# Side chain by side chain: a nanobody against an SCP2 domain

The target was an SCP2 domain-containing protein from Alphaproteobacteria.

Target sequence: MADLASLVEAIRDRAEALSELGYKVRFDLSDTGEAILLDATGGSVEVGEGTGEADAVLKLSTDTLDKLISGRIGPMMAFSTGRLKVEGSQGVALKLAGLLDKD

Starting nanobody sequence: QVQLVETGGGLVQPGGSLRLSCTASGFTFSKYAMNWVRQAPGKGLEWLSGIDTDDSDIDYADSVKGRFTISRDNAKNTLYLQMNSLQPDDTAVYFCARDKGPDYVLPGGGNFYWGQGTQVTVSS

Predicted structure:
Amino acid sequence: MADLASLVEAIRDRAEALSELGYKVRFDLSDTGEAILLDATGGSVEVGEGTGEADAVLKLSTDTLDKLISGRIGPMMAFSTGRLKVEGSQGVALKLAGLLDKD
Amino acid sequence: QVQLVETGGGLVQPGGSLRLSCTASGFTFSKYAMNWVRQAPGKGLEWLSGIDTDDSDIDYADSVKGRFTISRDNAKNTLYLQMNSLQPDDTAVYFCARDKGPDYVLPGGGNFYWGQGTQVTVSS
Repeated sequence: MADLASLVEAIRDRAEALSELGYKVRFDLSDTGEAILLDATGGSVEVGEGTGEADAVLKLSTDTLDKLISGRIGPMMAFSTGRLKVEGSQGVALKLAGLLDKD
Repeated sequence: QVQLVETGGGLVQPGGSLRLSCTASGFTFSKYAMNWVRQAPGKGLEWLSGIDTDDSDIDYADSVKGRFTISRDNAKNTLYLQMNSLQPDDTAVYFCARDKGPDYVLPGGGNFYWGQGTQVTVSS
């Protein structure tokens, strides 16, 4: 299972792709109670452990987040099974999913 | 170009079985999660099942769990759906879908991430 530090680093490795997002997204990790805040609002991408206001909140397990980042599953499966839930802007969440699904 | 071609549909009596195939080309099949969806006459799309890149994570909609089995053969670039205990309300066009964010699905712009579908009709 991926831990918080590994997930934060995996998201940071995608920083160039995520710089086009333009929004703030929080990942609420349902199995641990931890959160990751991704801030792409300033033309650069800042990722770290923490909470706060976001344009979209993605609620998912650490396993689901790891699989989404690595491309093992995609957003269609995650949304359809309820493994990924979105609060706030669904448009922001969809844009993020498209940016993460990179060959 | 990305292509997905579904085959194996047809007419079957209630209680019958069919095996659908989806042959992929134009991309590295083994790097993508895959899904089956269907569209019954006059209805919206219904997600049925998904499978991760190496078939270690599989899930089903409640409506088909226990009756349908998804599988993949990465060496043959092929996705499968074994459908058992078919009932009239399983009648639909069945599509395989490469998993991408919804912003890659373009209405009227082509089905870069879906096949053309295969018709399944369950009727006595």

Nothing here was measured: every structure and effect on binding is a computed prediction, best read as an educated guess.

## Round 1: F to A at position 112

Changing F to A at position 112 in the binder's CDR3 (numbering each chain sequentially) was predicted to improve binding. Neither side chain made a consistent contact with the target, so the effect was presumably indirect. Elsewhere, binder D99 gained a hydrogen bond to the backbone of target G74, perhaps because removing the bulky ring let the loop settle differently. This variant became the parent sequence.

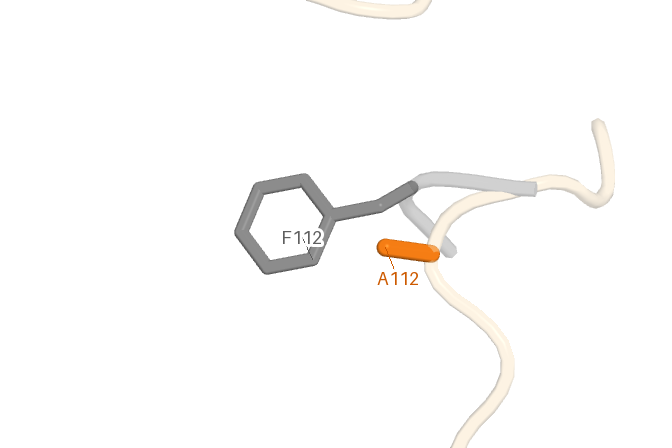
F to A at position 112, with the old side chain in gray and the new in orange; target residues, blue in close-ups, are too distant to appear here. Throughout, dashed lines are the polar contacts of just the one model drawn; a bond that most other predictions lack is treated as absent in the text.

## Round 2: V to F at position 105, L to I at position 106

Two CDR3 substitutions, V to F at position 105 and L to I at position 106, were predicted to be harmless but no help. Binder V105 had only grazed target L94, whereas the larger F105 rested against target P75, F79 and L94. Binder I106 kept the leucine's contact with target L94. The added hydrophobic contact brought no evident gain, and the parent sequence stayed as it was.

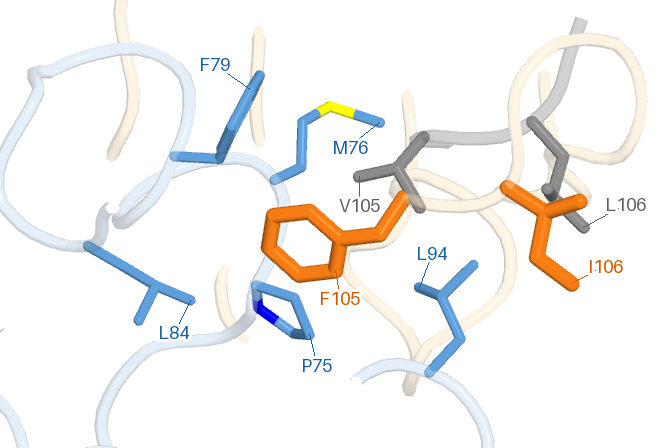
V to F at position 105 and L to I at position 106, beside target P75, M76, F79, L84 and L94.

## Round 3: I to L at position 51, Y to L at position 104

Pairing I to L at position 51 in CDR2 with Y to L at position 104 in CDR3 was predicted to impair binding. Binder residue 51 brushed target M77 in either form. Binder Y104 had leaned on target M76 and hydrogen bonded to target S80, but leucine, lacking both ring and hydroxyl, only skimmed target P75 and A97.

Binder L106 gained a contact with target Q90, while binder D99 lost its hydrogen bond to target G74. Losing the tyrosine seems the likelier cause, though neither substitution was tested alone. Both were dropped.

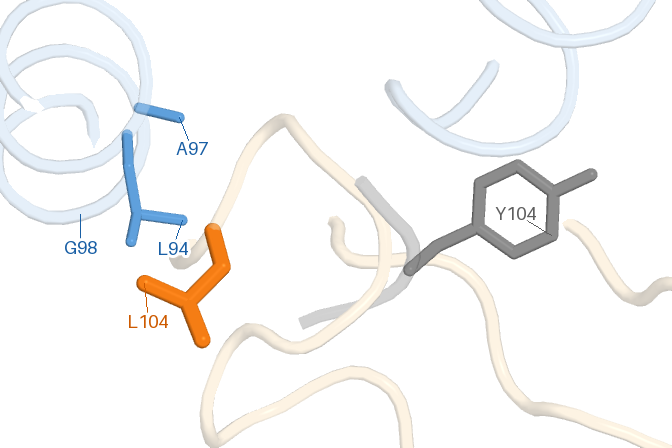
Y to L at position 104 near target L94, A97 and G98, with the old binder overlaid on the new pose.

## Round 4: T to W at position 53, D to T at position 99

The combination of T to W at position 53 in CDR2 and D to T at position 99 in CDR3 was predicted to be very harmful. Binder T53 had lain against target R72, their backbones joined by a hydrogen bond. Binder D99 had hydrogen bonded to the backbone of target G74, M76 and M77 at the start of a helix, where exposed amide groups typically welcome a carboxylate. The variant could not be placed reliably on the target and was discarded.

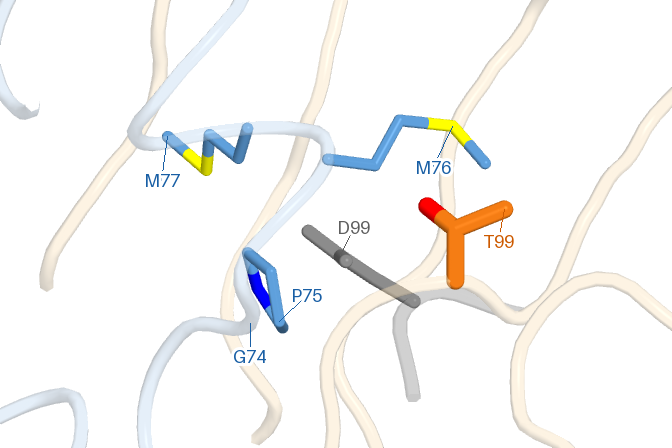
D to T at position 99, overlaid on the earlier pose beside target G74, P75, M76 and M77.

## Round 5: T to N at position 53

On its own, T to N at position 53 was predicted to impair binding severely. No dependable binding arrangement emerged, leaving the fate of the contacts with target R72 unclear. Asparagine is polar like threonine but lacks its methyl group and branching next to the backbone, which may help shape this part of CDR2. The parent sequence kept T53.

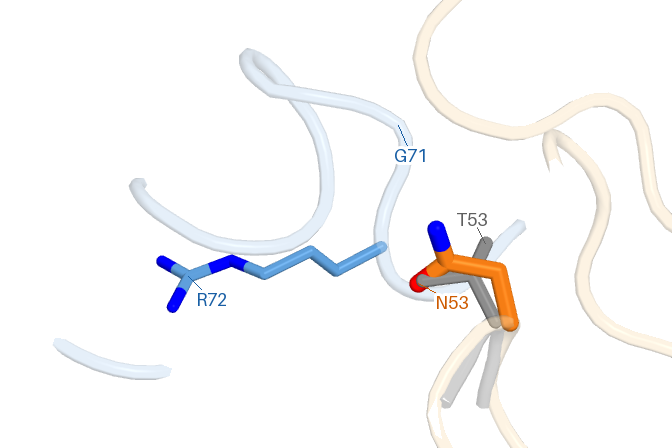
T to N at position 53, superimposed on the earlier pose near target G71 and R72.

## Round 6: D to G at position 55, P to R at position 102

Together, D to G at position 55 in CDR2 and P to R at position 102 in CDR3 were predicted to be helpful. Binder residue 55 had no lasting target contact before or after. Binder P102 had just reached target L94, whereas R102 lay against target G98, hydrogen bonded to its backbone, and used its own backbone to bond to target D101.

These gains may have outweighed the arginine's closeness to the like charge of target K102. Glycine could also have eased the CDR2 turn, so the credit cannot be divided. Both substitutions entered the parent sequence.

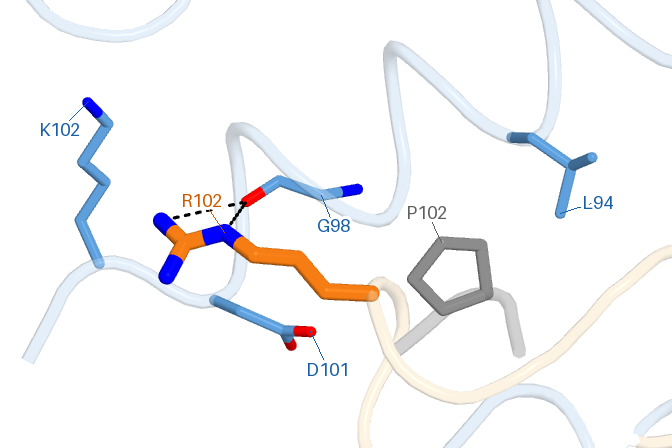
P to R at position 102, with target L94, G98, D101 and K102.

## Round 7: D to G at positions 57 and 59

Binding was predicted to be badly impaired by D to G at position 57 together with D to G at position 59. In the binder's CDR2, D57 had formed salt bridges with target K67 and R83, while D59 had touched target T81 and paired with target R83. Glycines remove those charges and loosen the backbone, and either effect could explain why no convincing complex was modelled. The variant was set aside.

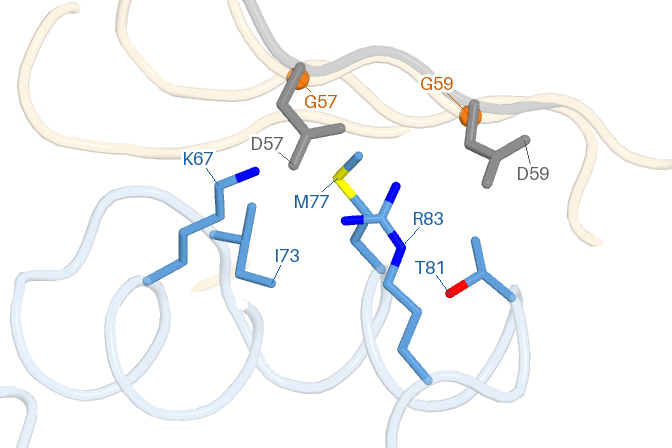
D to G at positions 57 and 59, overlaid on the earlier pose with target K67, I73, M77, T81 and R83.

## Round 8: D to N at position 52

The CDR2 substitution D to N at position 52 was predicted to be very harmful. Binder D52 had sat against target R72 in a salt bridge, while N52 made only glancing contact with target R72, I73 and M77. Binder D54 also lost its salt bridge to target R72, and binder S56 its hydrogen bond.

Asparagine has nearly the shape of aspartate, so the negative charge probably held this network around the arginine. The parent sequence retained D52.

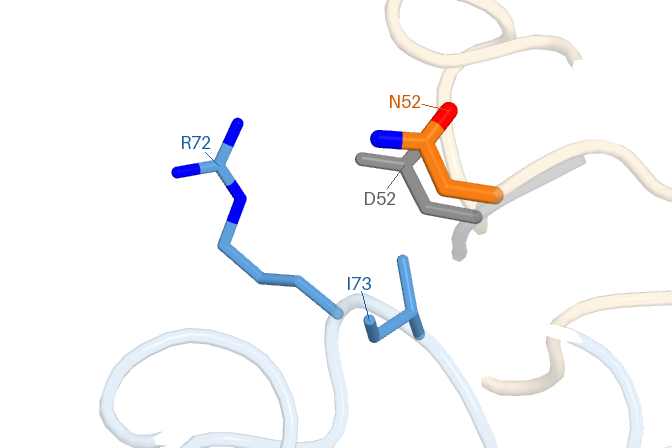
D to N at position 52, next to target R72 and I73.

## Round 9: D to N at position 57, D to P at position 59

Introducing D to N at position 57 and D to P at position 59 was predicted to impair binding greatly. Neither new residue could form the former salt bridges to target K67 and R83, and the binder's placement became uncertain. As in round 7, lost charge is a plausible cause, although proline may also have distorted the backbone. Neither substitution was kept.

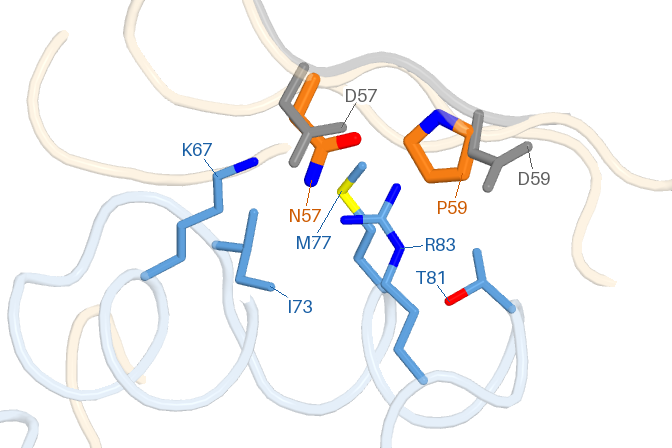
D to N at position 57 and D to P at position 59, superimposed on the earlier pose near target K67, T81 and R83.

## Round 10: D to N at position 99, Y to G at position 104

A variant with D to N at position 99 and Y to G at position 104 had sharply impaired predicted binding. Both original binder residues had contacted target M76, and D99 had hydrogen bonded to the backbone of target M76 and M77. Removing a charge and an aromatic ring at once left no trustworthy model of the complex, and either loss could have been responsible. The parent sequence was unchanged.

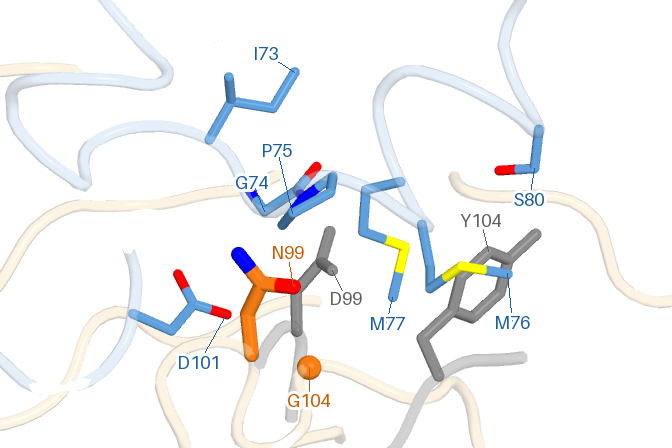
D to N at position 99 and Y to G at position 104, with target I73 through M77, S80 and D101.

## Round 11: A to D at position 97

At the base of CDR3, A to D at position 97 was predicted to be harmless, leaving binding about the same. Binder A97 had touched target M76, but D97 had no regular partner, and binder N35 and W47 lost touch with that methionine too. In possible compensation, binder W47 met target M77, binder K100 formed a salt bridge with target D101, and binder R102 settled against the same aspartate. With no net gain, the parent sequence kept A97.

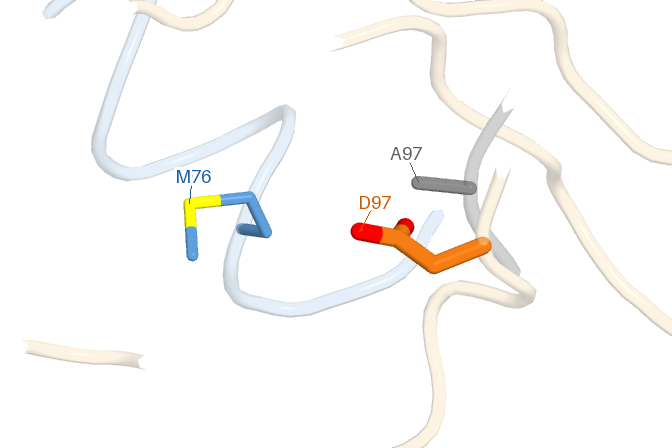
A to D at position 97, near target M76.

## Round 12: A to D at position 33

In CDR1, A to D at position 33 was predicted to be highly harmful. Binder A33 had nestled against target I73, and the variant found no reliable position on the target. A larger, charged side chain probably fitted poorly against that hydrophobic residue. The substitution was not carried forward.

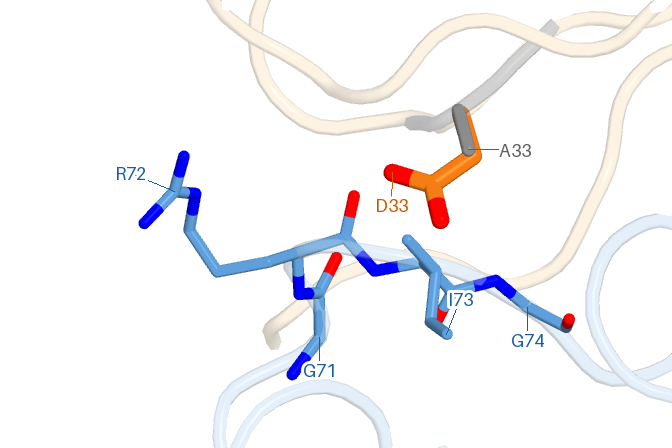
A to D at position 33, overlaid on the earlier pose beside target G71, R72, I73 and G74.

## Round 13: A to H at position 33, D to Y at position 54

Combining A to H at position 33 with D to Y at position 54 was predicted to impair binding heavily. Histidine may have crowded target I73, where alanine had fitted, and tyrosine could not replace the salt bridge from binder D54 to target R72. The modelled complex was too uncertain to confirm either explanation, and the parent sequence stood.

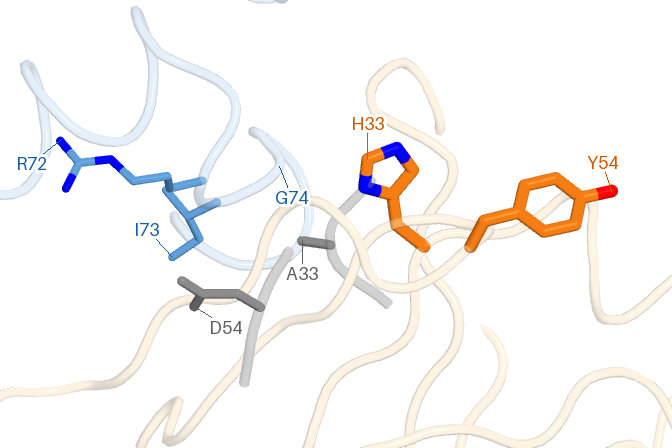
A to H at position 33 and D to Y at position 54, with target R72, I73 and G74.

## Round 14: T to R at position 53

Switching T to R at position 53 was predicted to be harmful, though less so than asparagine. Binder R53 still lay against target R72, kept the backbone hydrogen bond and added another to the backbone of target S70. These contacts do not explain the decline, although a positive charge beside target R72 may have been unfavorable. Threonine stayed.

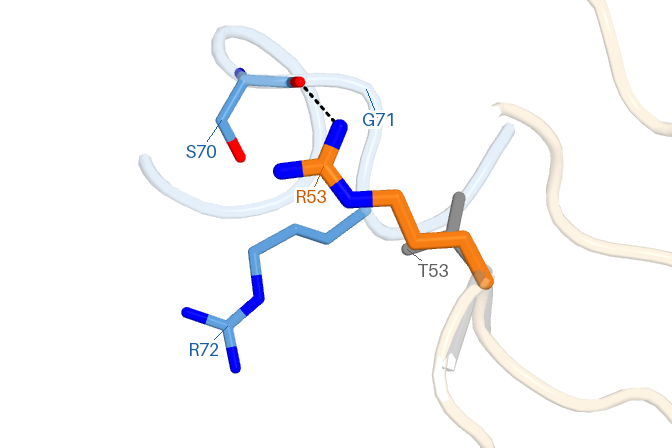
T to R at position 53, beside target S70, G71 and R72.

## Round 15: D to S at position 99

The single substitution D to S at position 99 was predicted to be very harmful. Binder D99 had fitted against target G74, P75 and M76 while hydrogen bonding to the backbone of target M76 and M77. With serine, no credible arrangement emerged. Serine, threonine and asparagine all lack the charge that seems to suit this helix end, though only serine was tested alone. The parent sequence kept D99.

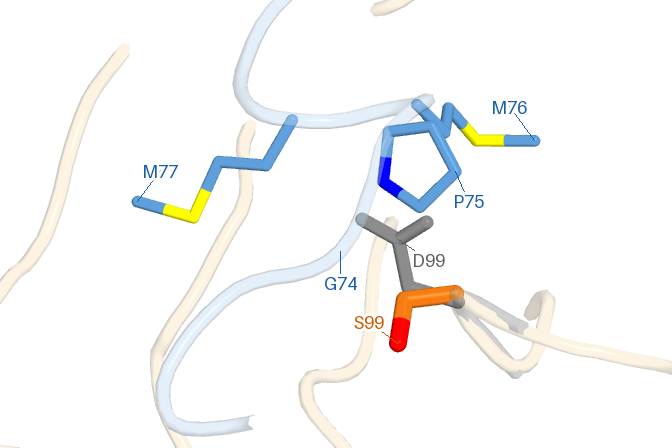
D to S at position 99, superimposed on the earlier pose with target G74, P75, M76 and M77.

## Round 16: T to Y at position 53

Changing T to Y at position 53 was predicted to impair binding severely. Binder Y53 preserved both the close contact and the backbone hydrogen bond with target R72. Binder D54 lost its salt bridge to that arginine, while binder K100 gained one to target D101, an exchange that hardly explains so large a drop. Since asparagine, arginine and tyrosine each fared worse, threonine's compact, branched shape may be what matters. The substitution was dropped.

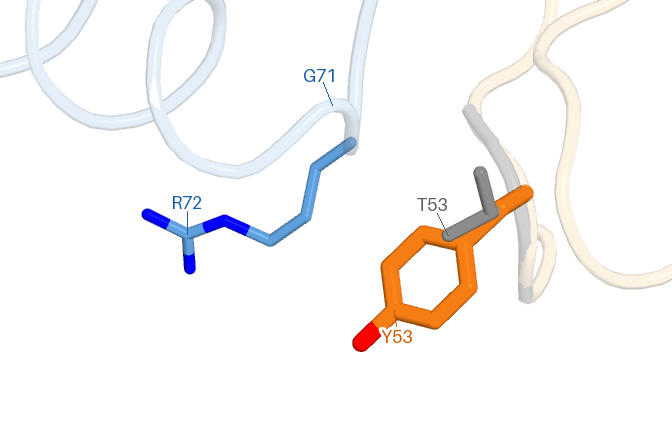
T to Y at position 53, next to target G71 and R72.

## What the predictions favor for this target

The best design overall came from round 6 and carried F to A at position 112, D to G at position 55 and P to R at position 102. Together these were predicted to improve binding greatly over the start, with moderate confidence in the modelled interface.

Final sequence: QVQLVETGGGLVQPGGSLRLSCTASGFTFSKYAMNWVRQAPGKGLEWLSGIDTDGSDIDYADSVKGRFTISRDNAKNTLYLQMNSLQPDDTAVYFCARDKGRDYVLPGGGNAYWGQGTQVTVSS

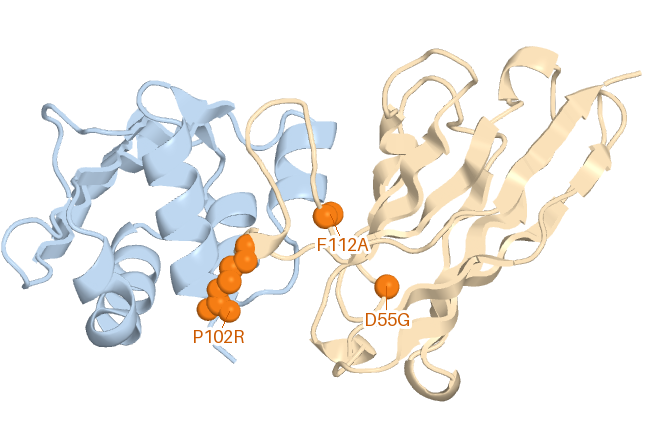
The whole final complex, with the target in pale blue, the binder in pale orange and side chains that differ from the start as orange spheres.

The predictions favor an acidic CDR2 facing the target's basic residues: binder D52 and D54, helped by S56, around target R72, and binder D57 and D59 toward the patch formed by target K67 and R83. They also favor aspartate at binder position 99, against the backbone of target M76 and M77. Among these, the evidence is clearest for D52 and D99, which were each changed alone.

Compact side chains are preferred where binder A33 meets target I73 and binder T53 meets target R72. Binder N35, W47, A97 and Y104 surround target M76, with an aromatic ring apparently useful at 104 and some latitude at 97. Farther along, binder Y32 and residues 100 to 102 engage the target's stretch from G98 to D103. Alanine is favored over phenylalanine at binder position 112, as is the pairing of R102 with G55 over the original residues.

The predictions argue against neutralizing the binder's interface aspartates, putting charge or bulk at its position 33, or replacing its T53. Extra hydrophobic contact from binder position 105 showed no expected benefit, so they favor preserving the charge pairing and snug fit first.